Client: My target is phosphoribosyl-AMP cyclohydrolase, an enzyme of histidine biosynthesis.

Its sequence is: MFCNLSPMIDFDALKSEKGLILAVVQDQLSREVLMCAYMNREALEKTVETGITHFWSRSRQQLWKKGETSGHVQKVKEIRVDCDMDSLLLLVEQVGGACHMGYRSCFYRNLEGEVVGEKVFEPDEVYKS

My starting minibinder, 63 residues long, is: GKEFEREVKKKVKEFKKELEKLGIKVDDKDLERSVRRFVALSWKNGHKKGHFAYFLDYYMKHP

Computed backbone of the complex, before any changes:
């Protein structure tokens, strides 16, 4: 039985900008784009290690486990690198919704201001994942 | 009265305690700004409770 504990492409192979790379998160079944956020080396390594998305908070300068308090975690199924090696595509199983306002995707509003996204939970309701 | 400002003050106290439990360093003015924006956004969307469970991701993603 073979176990691959280390990826072939690590952070050093990526074309980061000031230690950060853009991560695009996509629902692995529906292929809906759920959100975008940045990763540094620690965030990518933690994501690979745990199978749960972790990002780097630019405004708070620290590691961020998506869904840590809400339970709406993103379980990684695959990580792809774009052709320029400067962004990542994460195919995930999204528990609940990616947006704190109750939507499956953070991209729930168009430029006309209309809600076009699916609402999948109520933020006023307290529940555990 | 100023129901909104009272709610912001209440949430700042609550959320500061929760963030400190998680080991997250907090600047008071920065936290108040983030809480104020979160409460305002929640109210505009018809959400009145503003649970910490959903604040953390917001706080970590937004300045």
């Amino acid at each position: 039985m073979f176990c691959n504990l280390s990826p072939m492409i690590d952070f050093d192979a990526l074309k980061s900008e000031k230690g950060l790379i853009l991560a695009v998160v996509q629902d692995q079944l529906s292929r809906e784009v759920l959100m975008c956020a940045y990763m540094n080396r620690e965030a990518l390594e933690k994501t690979v290690e745990t199978g749960i998305t972790h990002f780097w908070s630019r405004s708070r300068q620290q590691l961020w486990k998506k869904g840590e308090t809400s339970g709406h975690v993103q379980k990684v199924k695959e990580i792809r690198v774009d052709c320029d090696m400067d962004s990542l595509l994460l195919l995930v199983e999204q528990v609940g919704g990616a947006c704190h306002m109750g939507y499956r995707s953070c991209f729930y509003r168009n430029l006309e201001g209309e809600v076009v996204g699916e609402k999948v939970f109520e933020p006023d309701e307290v529940y555990k994942s | 009265g100023k129901e909104f400002e009272r709610e912001v003050k209440k949430k700042v106290k609550e959320f500061k305690k929760e963030l400190e439990k998680l080991g997250i360093k907090v600047d008071d003015k920065d936290l108040e700004r983030s809480v104020r924006r979160f409460v305002a956004l929640s109210w505009k969307n018809g959400h009145k409770k503003g649970h910490f469970a959903y604040f953390l991701d917001y706080y970590m993603k937004h300045p």

Where does it sit on the target?

Consultant: On a surface of strands and loops that includes target residues S57 to S70, H100 and M101, and K119 to V126. The binder meets it mainly with its second and third helices and the loop between them. All the structures and binding changes we discuss are computed predictions, not experimental observations.

Client: What does the substitution M60F do to the binder?

Consultant: Predicted binding is essentially unchanged. In the third helix, phenylalanine lies against target S57, R60, Q62 and W64 as methionine does, and keeps the backbone hydrogen bond to S57. The ring seems to fit without adding much. The starting design remains the parent sequence, the best so far, on which the next design is built.

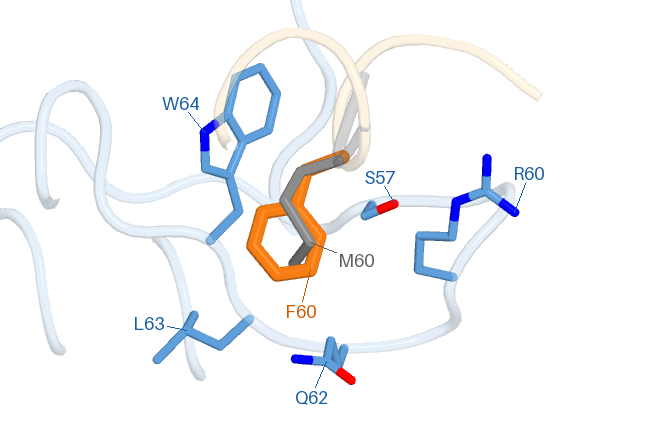
M60F beside target S57, R60, Q62 and W64, with the old side chain in gray, the new one in orange and target residues in blue. Here and below, any dashes link polar atoms that lie close in one sampled model; the text counts only contacts that most of the models share.

Client: What about F38A, in the second helix?

Consultant: Predicted affinity is far lower. Binder F38 rests against target H100, and with alanine there the binder cannot be placed reliably on the target. A methyl group probably leaves a gap where the ring supports the interface.

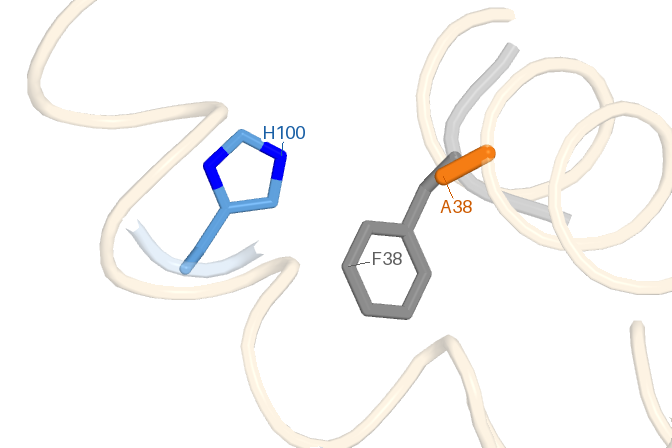
F38A next to target H100.

Client: And M60F+H62K?

Consultant: That design is a poorer predicted binder. Just past the third helix, the backbone of binder H62 hydrogen bonds to target S59 and R60, whereas K62 keeps only the bond to S59. Since M60F alone is about neutral, the lysine is the likely cause, at least in this pairing.

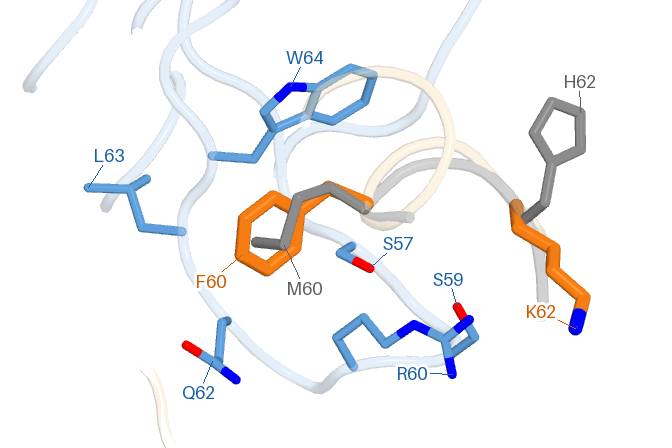
M60F+H62K among target S57, S59, R60, Q62 and W64.

Client: How does L41E fare?

Consultant: The modelled interaction gets stronger. In the second helix, leucine sits against target H100 and M101. Glutamate still touches M101 and forms a hydrogen bond to H100, which suggests that the histidine rewards a polar partner here. Elsewhere, binder K25 gains a backbone hydrogen bond to target Q62, while binder H62 loses its bond to target S59. L41E enters the parent sequence.

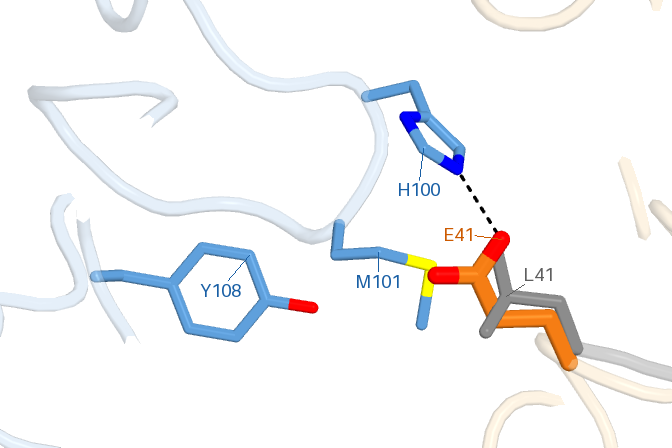
L41E with target H100, M101 and Y108.

Client: What happens with F38Y?

Consultant: It scores about level with the parent sequence, so F38 stays. Tyrosine leans on target H100 as phenylalanine does, and its hydroxyl finds no hydrogen bond to the target. Taken with the alanine result, this suggests that the bulk of the ring is what matters.

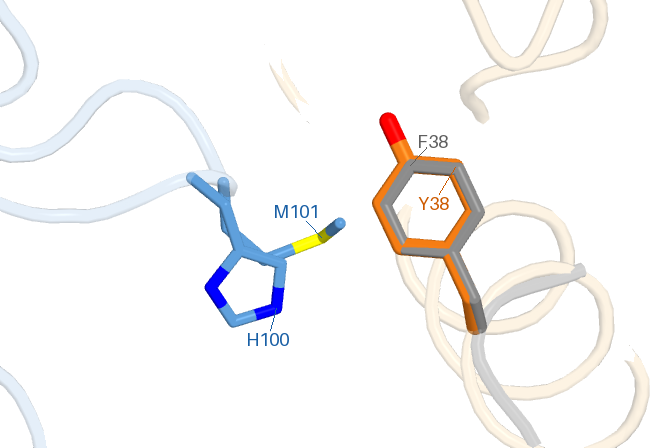
F38Y near target H100 and M101.

Client: What of K48G+Y58K?

Consultant: Predicted binding is greatly reduced, and no dependable bound arrangement emerges. In the parent sequence, the backbone of binder K48, in the connecting loop, bonds to target D124, and Y58 in the third helix lies against target H100. Glycine may loosen the loop, and lysine may be a poor replacement for a ring, but the two effects cannot be separated.

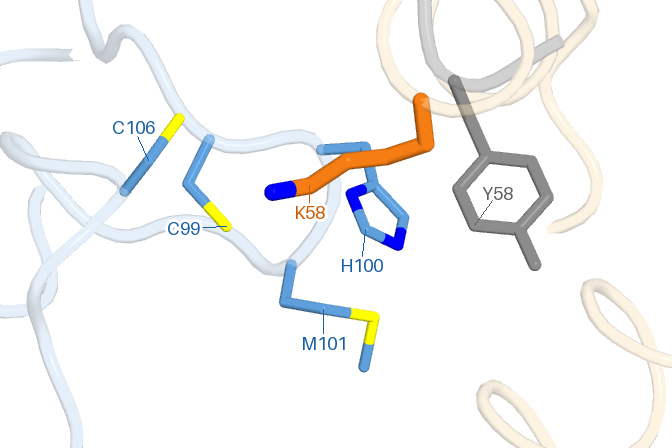
Y58K, with the variant laid onto the earlier design's pose, near target C99, H100, M101 and C106.

Client: How about H47Y+H51P, both in that connecting loop?

Consultant: Predicted affinity is higher. Binder H47 touches target M101 and P123 and hydrogen bonds to K119. The longer tyrosine keeps all that, adding a hydrogen bond to target E122 and contact with D124. Binder P51 gives up the histidine's contacts with target D124 but stays against V126, and the backbone of binder G50 now bonds to target D124. The gain could come from tyrosine's reach, proline's stiffening of the loop, or both. Both are carried forward.

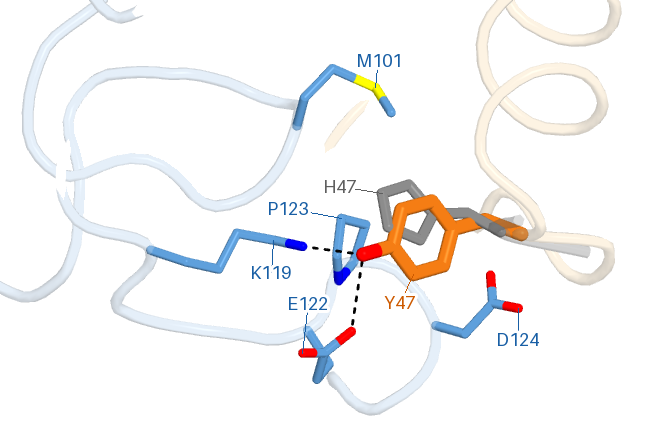
H47Y among target M101, K119, E122, P123 and D124.

Client: What does Y58W do?

Consultant: It leaves predicted binding about the same. Tryptophan takes over the tyrosine's contact with target H100, so there appears to be room for a larger ring but no reward for it. The parent sequence keeps Y58.

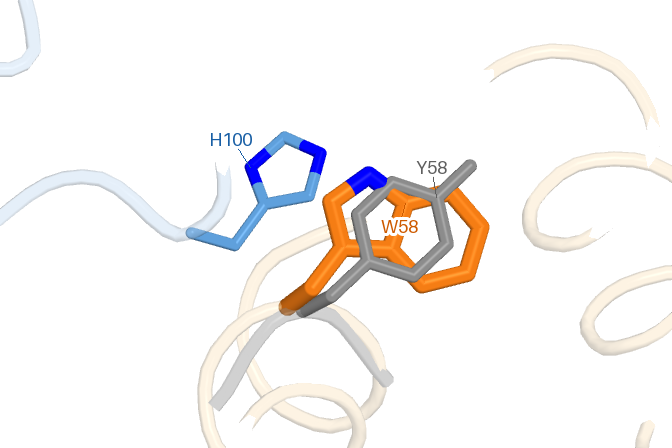
Y58W beside target H100.

Client: And G23R+D57S?

Consultant: The modelled interaction gets weaker. From the third helix, binder D57 forms a salt bridge with target K66 and hydrogen bonds to target W64 and the G67 backbone. Serine, short and uncharged, manages only a hydrogen bond to K66. Binder loop position 23 just grazes target Q62 either way, so D57S is the likelier cause, though it is not tested alone.

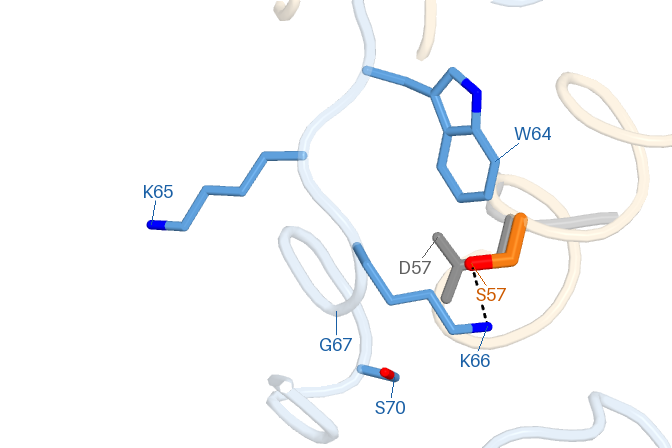
D57S with target W64, K66, G67 and S70.

Client: What is the result for Y47P?

Consultant: It is a much poorer predicted binder. Proline makes no lasting contact with the target, forfeiting the tyrosine's hydrogen bonds to K119 and E122 and all its packing. Nearby, binder N45 leaves target M101, and binder K48 loses its bond to target D124, so proline probably distorts the loop as well.

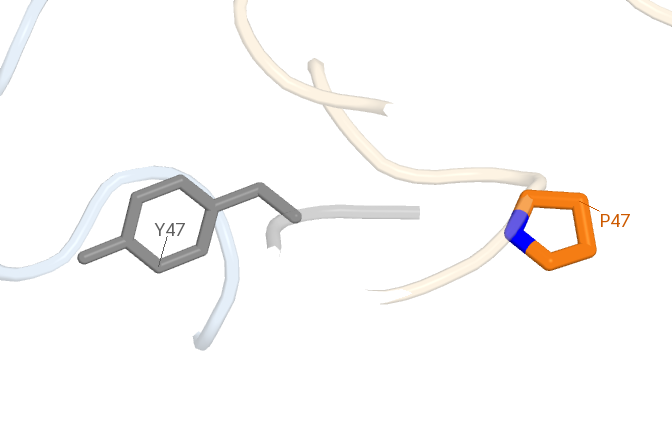
Y47P, with the old binder laid onto the new pose and no target residue close enough to be drawn.

Client: How does S34E+P63F come out?

Consultant: It scores below the parent sequence. Binder S34, in the second helix, hydrogen bonds to target R60, while glutamate hardly meets that arginine despite its opposite charge. At the binder's tail, F63 gains packing against target R58 and S59, but contacts elsewhere slip, including binder M60 with target Q62. The lost serine bond is a plausible cause, though either substitution could be responsible.

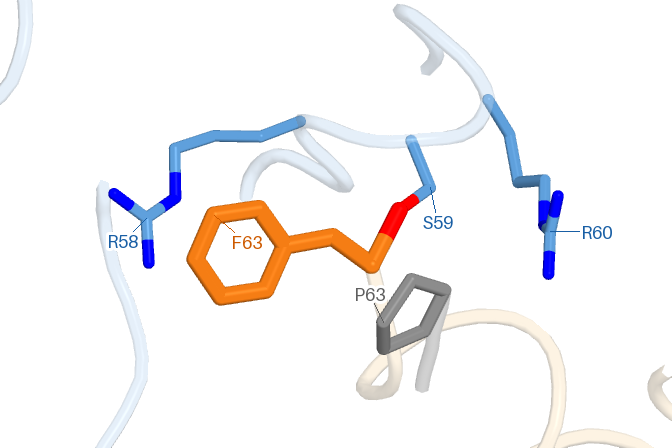
P63F alongside target R58, S59 and R60.

Client: What about K25R?

Consultant: Predicted affinity hardly moves, and K25 stays. In the loop before the second helix, arginine keeps the backbone bond to target Q62, settles against that residue and adds a hydrogen bond to the backbone of target Q61. Binder D57 loses its packing with target W64, but the contacts do not clearly explain why the additions bring nothing.

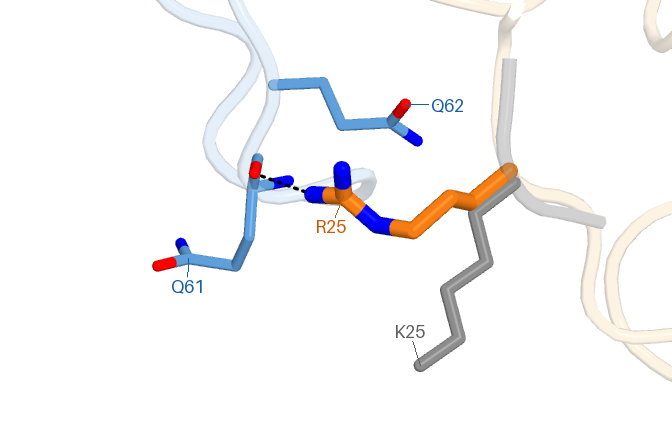
K25R near target Q61 and Q62.

Client: And G46D+Y54F?

Consultant: Predicted binding is reduced. In the third helix, F54 keeps the tyrosine's contacts with target S70, H72, F121 and P123 and adds V126 and Y127. However, binder G50 loses its bond to target D124, and binder P51 and A53 come away from target V126. In the connecting loop, G46 has no stable target contact, while D46 brushes target D124, a like charge. Repulsion, a reshaped loop or the missing hydroxyl could each contribute.

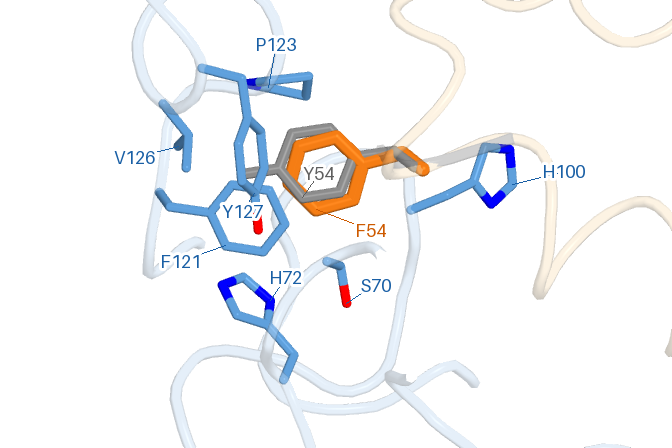
Y54F among target S70, H72, F121, P123, V126 and Y127.

Client: What does I24Y do?

Consultant: Predicted binding is improved. In the parent sequence, this loop isoleucine only skims target Q62, whereas tyrosine hydrogen bonds to target E68. A long side chain tipped with a hydrogen bond donor seems well suited to reaching that carboxylate. Binder R33 also no longer sits close to the like charge of target R60, which may help. I24Y joins the parent sequence.

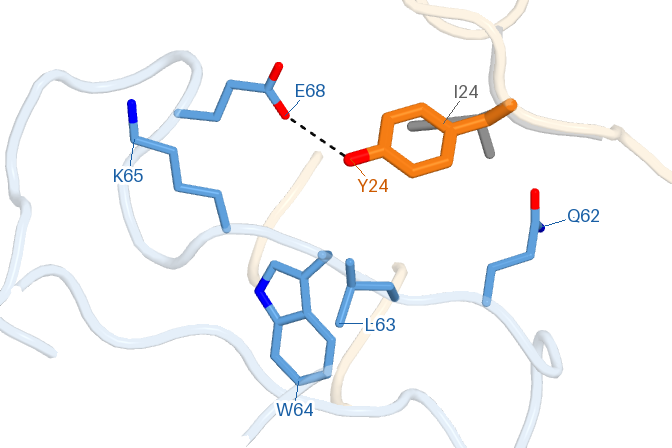
I24Y with target Q62, W64, K65 and E68.

Client: How about P63V?

Consultant: The modelled interaction is about as strong as before, so P63 is retained. Proline and valine both make only glancing contact with target S59 and R60, so the binder's last residue seems to contribute little in either form.

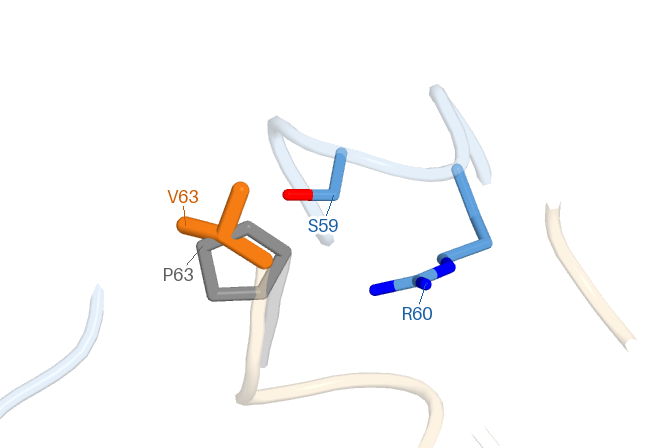
P63V beside target S59 and R60.

Client: What happens with Y59F?

Consultant: Predicted binding is effectively unchanged, and Y59 stays. Either ring, in the third helix, lies along target R60, and the backbone hydrogen bond to that arginine persists. The hydroxyl appears dispensable.

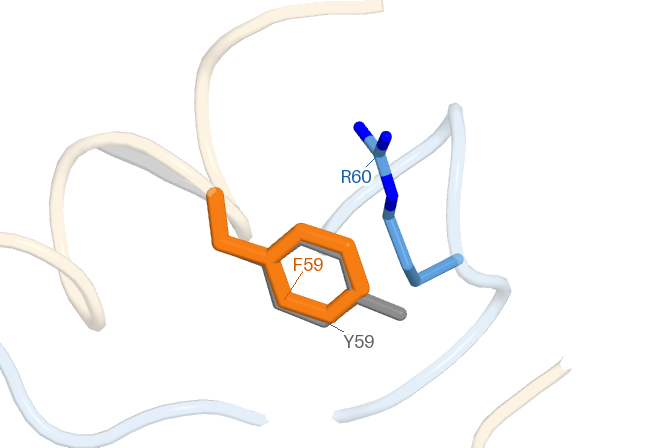
Y59F next to target R60.

Client: And D57V?

Consultant: Predicted affinity is much lower. Valine touches target W64, K66 and H100, but its side chain can form neither the aspartate's salt bridge nor its hydrogen bonds. Binder A53 also loses its backbone bonds to target T69 and S70. In keeping with the serine design, this suggests that the site needs the carboxylate's polar network, which hydrophobic contact does not replace.

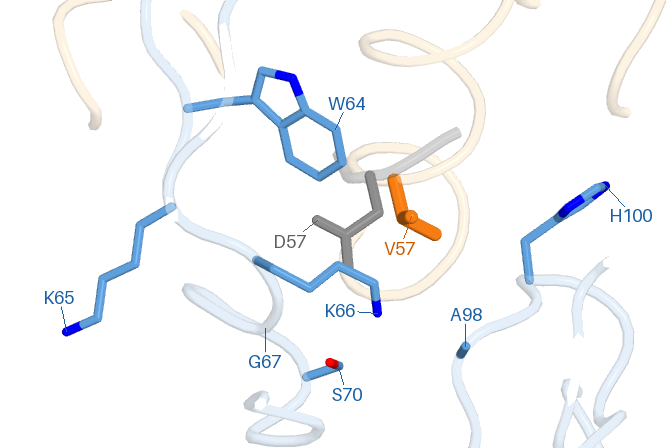
D57V among target W64, K66, G67, S70 and H100.

Client: Which design is best overall?

Consultant: The one carrying I24Y+L41E+H47Y+H51P. It is a far better predicted binder than the start, and its interface is modelled with confidence.

Its sequence is: GKEFEREVKKKVKEFKKELEKLGYKVDDKDLERSVRRFVAESWKNGYKKGPFAYFLDYYMKHP

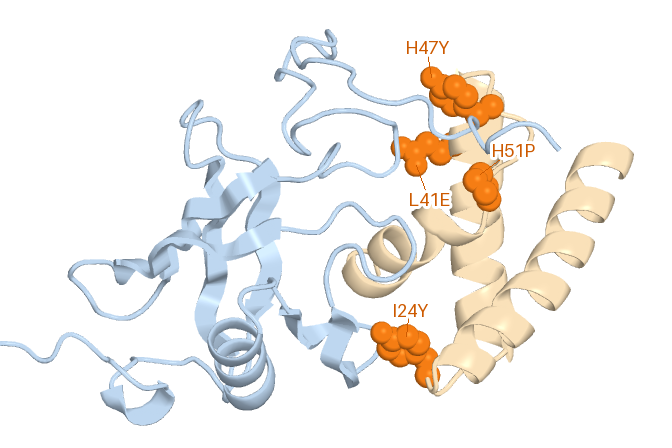
The whole final complex, with the target in pale blue, the binder in pale orange and the side chains that differ from the start as orange spheres.

Client: So what does this target want from a binder?

Consultant: The predictions favor well-placed polar groups supported by aromatic packing. On the binder, that means aspartate at 57 for target W64, K66 and G67, glutamate at 41 for target H100, and tyrosine at 24 for target E68. Tyrosine at 47, tested together with proline at 51, suits the target loop from K119 to V126. Binder positions 38 and 58 appear to want aromatic rings against target H100, with some freedom in which ring, while 25, 59, 60 and 63 each tolerate a modest change without gain.

The predictions argue against alanine at binder position 38, proline at 47 and removing the carboxylate at 57. They also disfavor K48G+Y58K, S34E+P63F, G46D+Y54F and M60F+H62K, though only as pairs. Extra packing is not expected to help when it costs the existing hydrogen bonds to target R60, S70 or D124.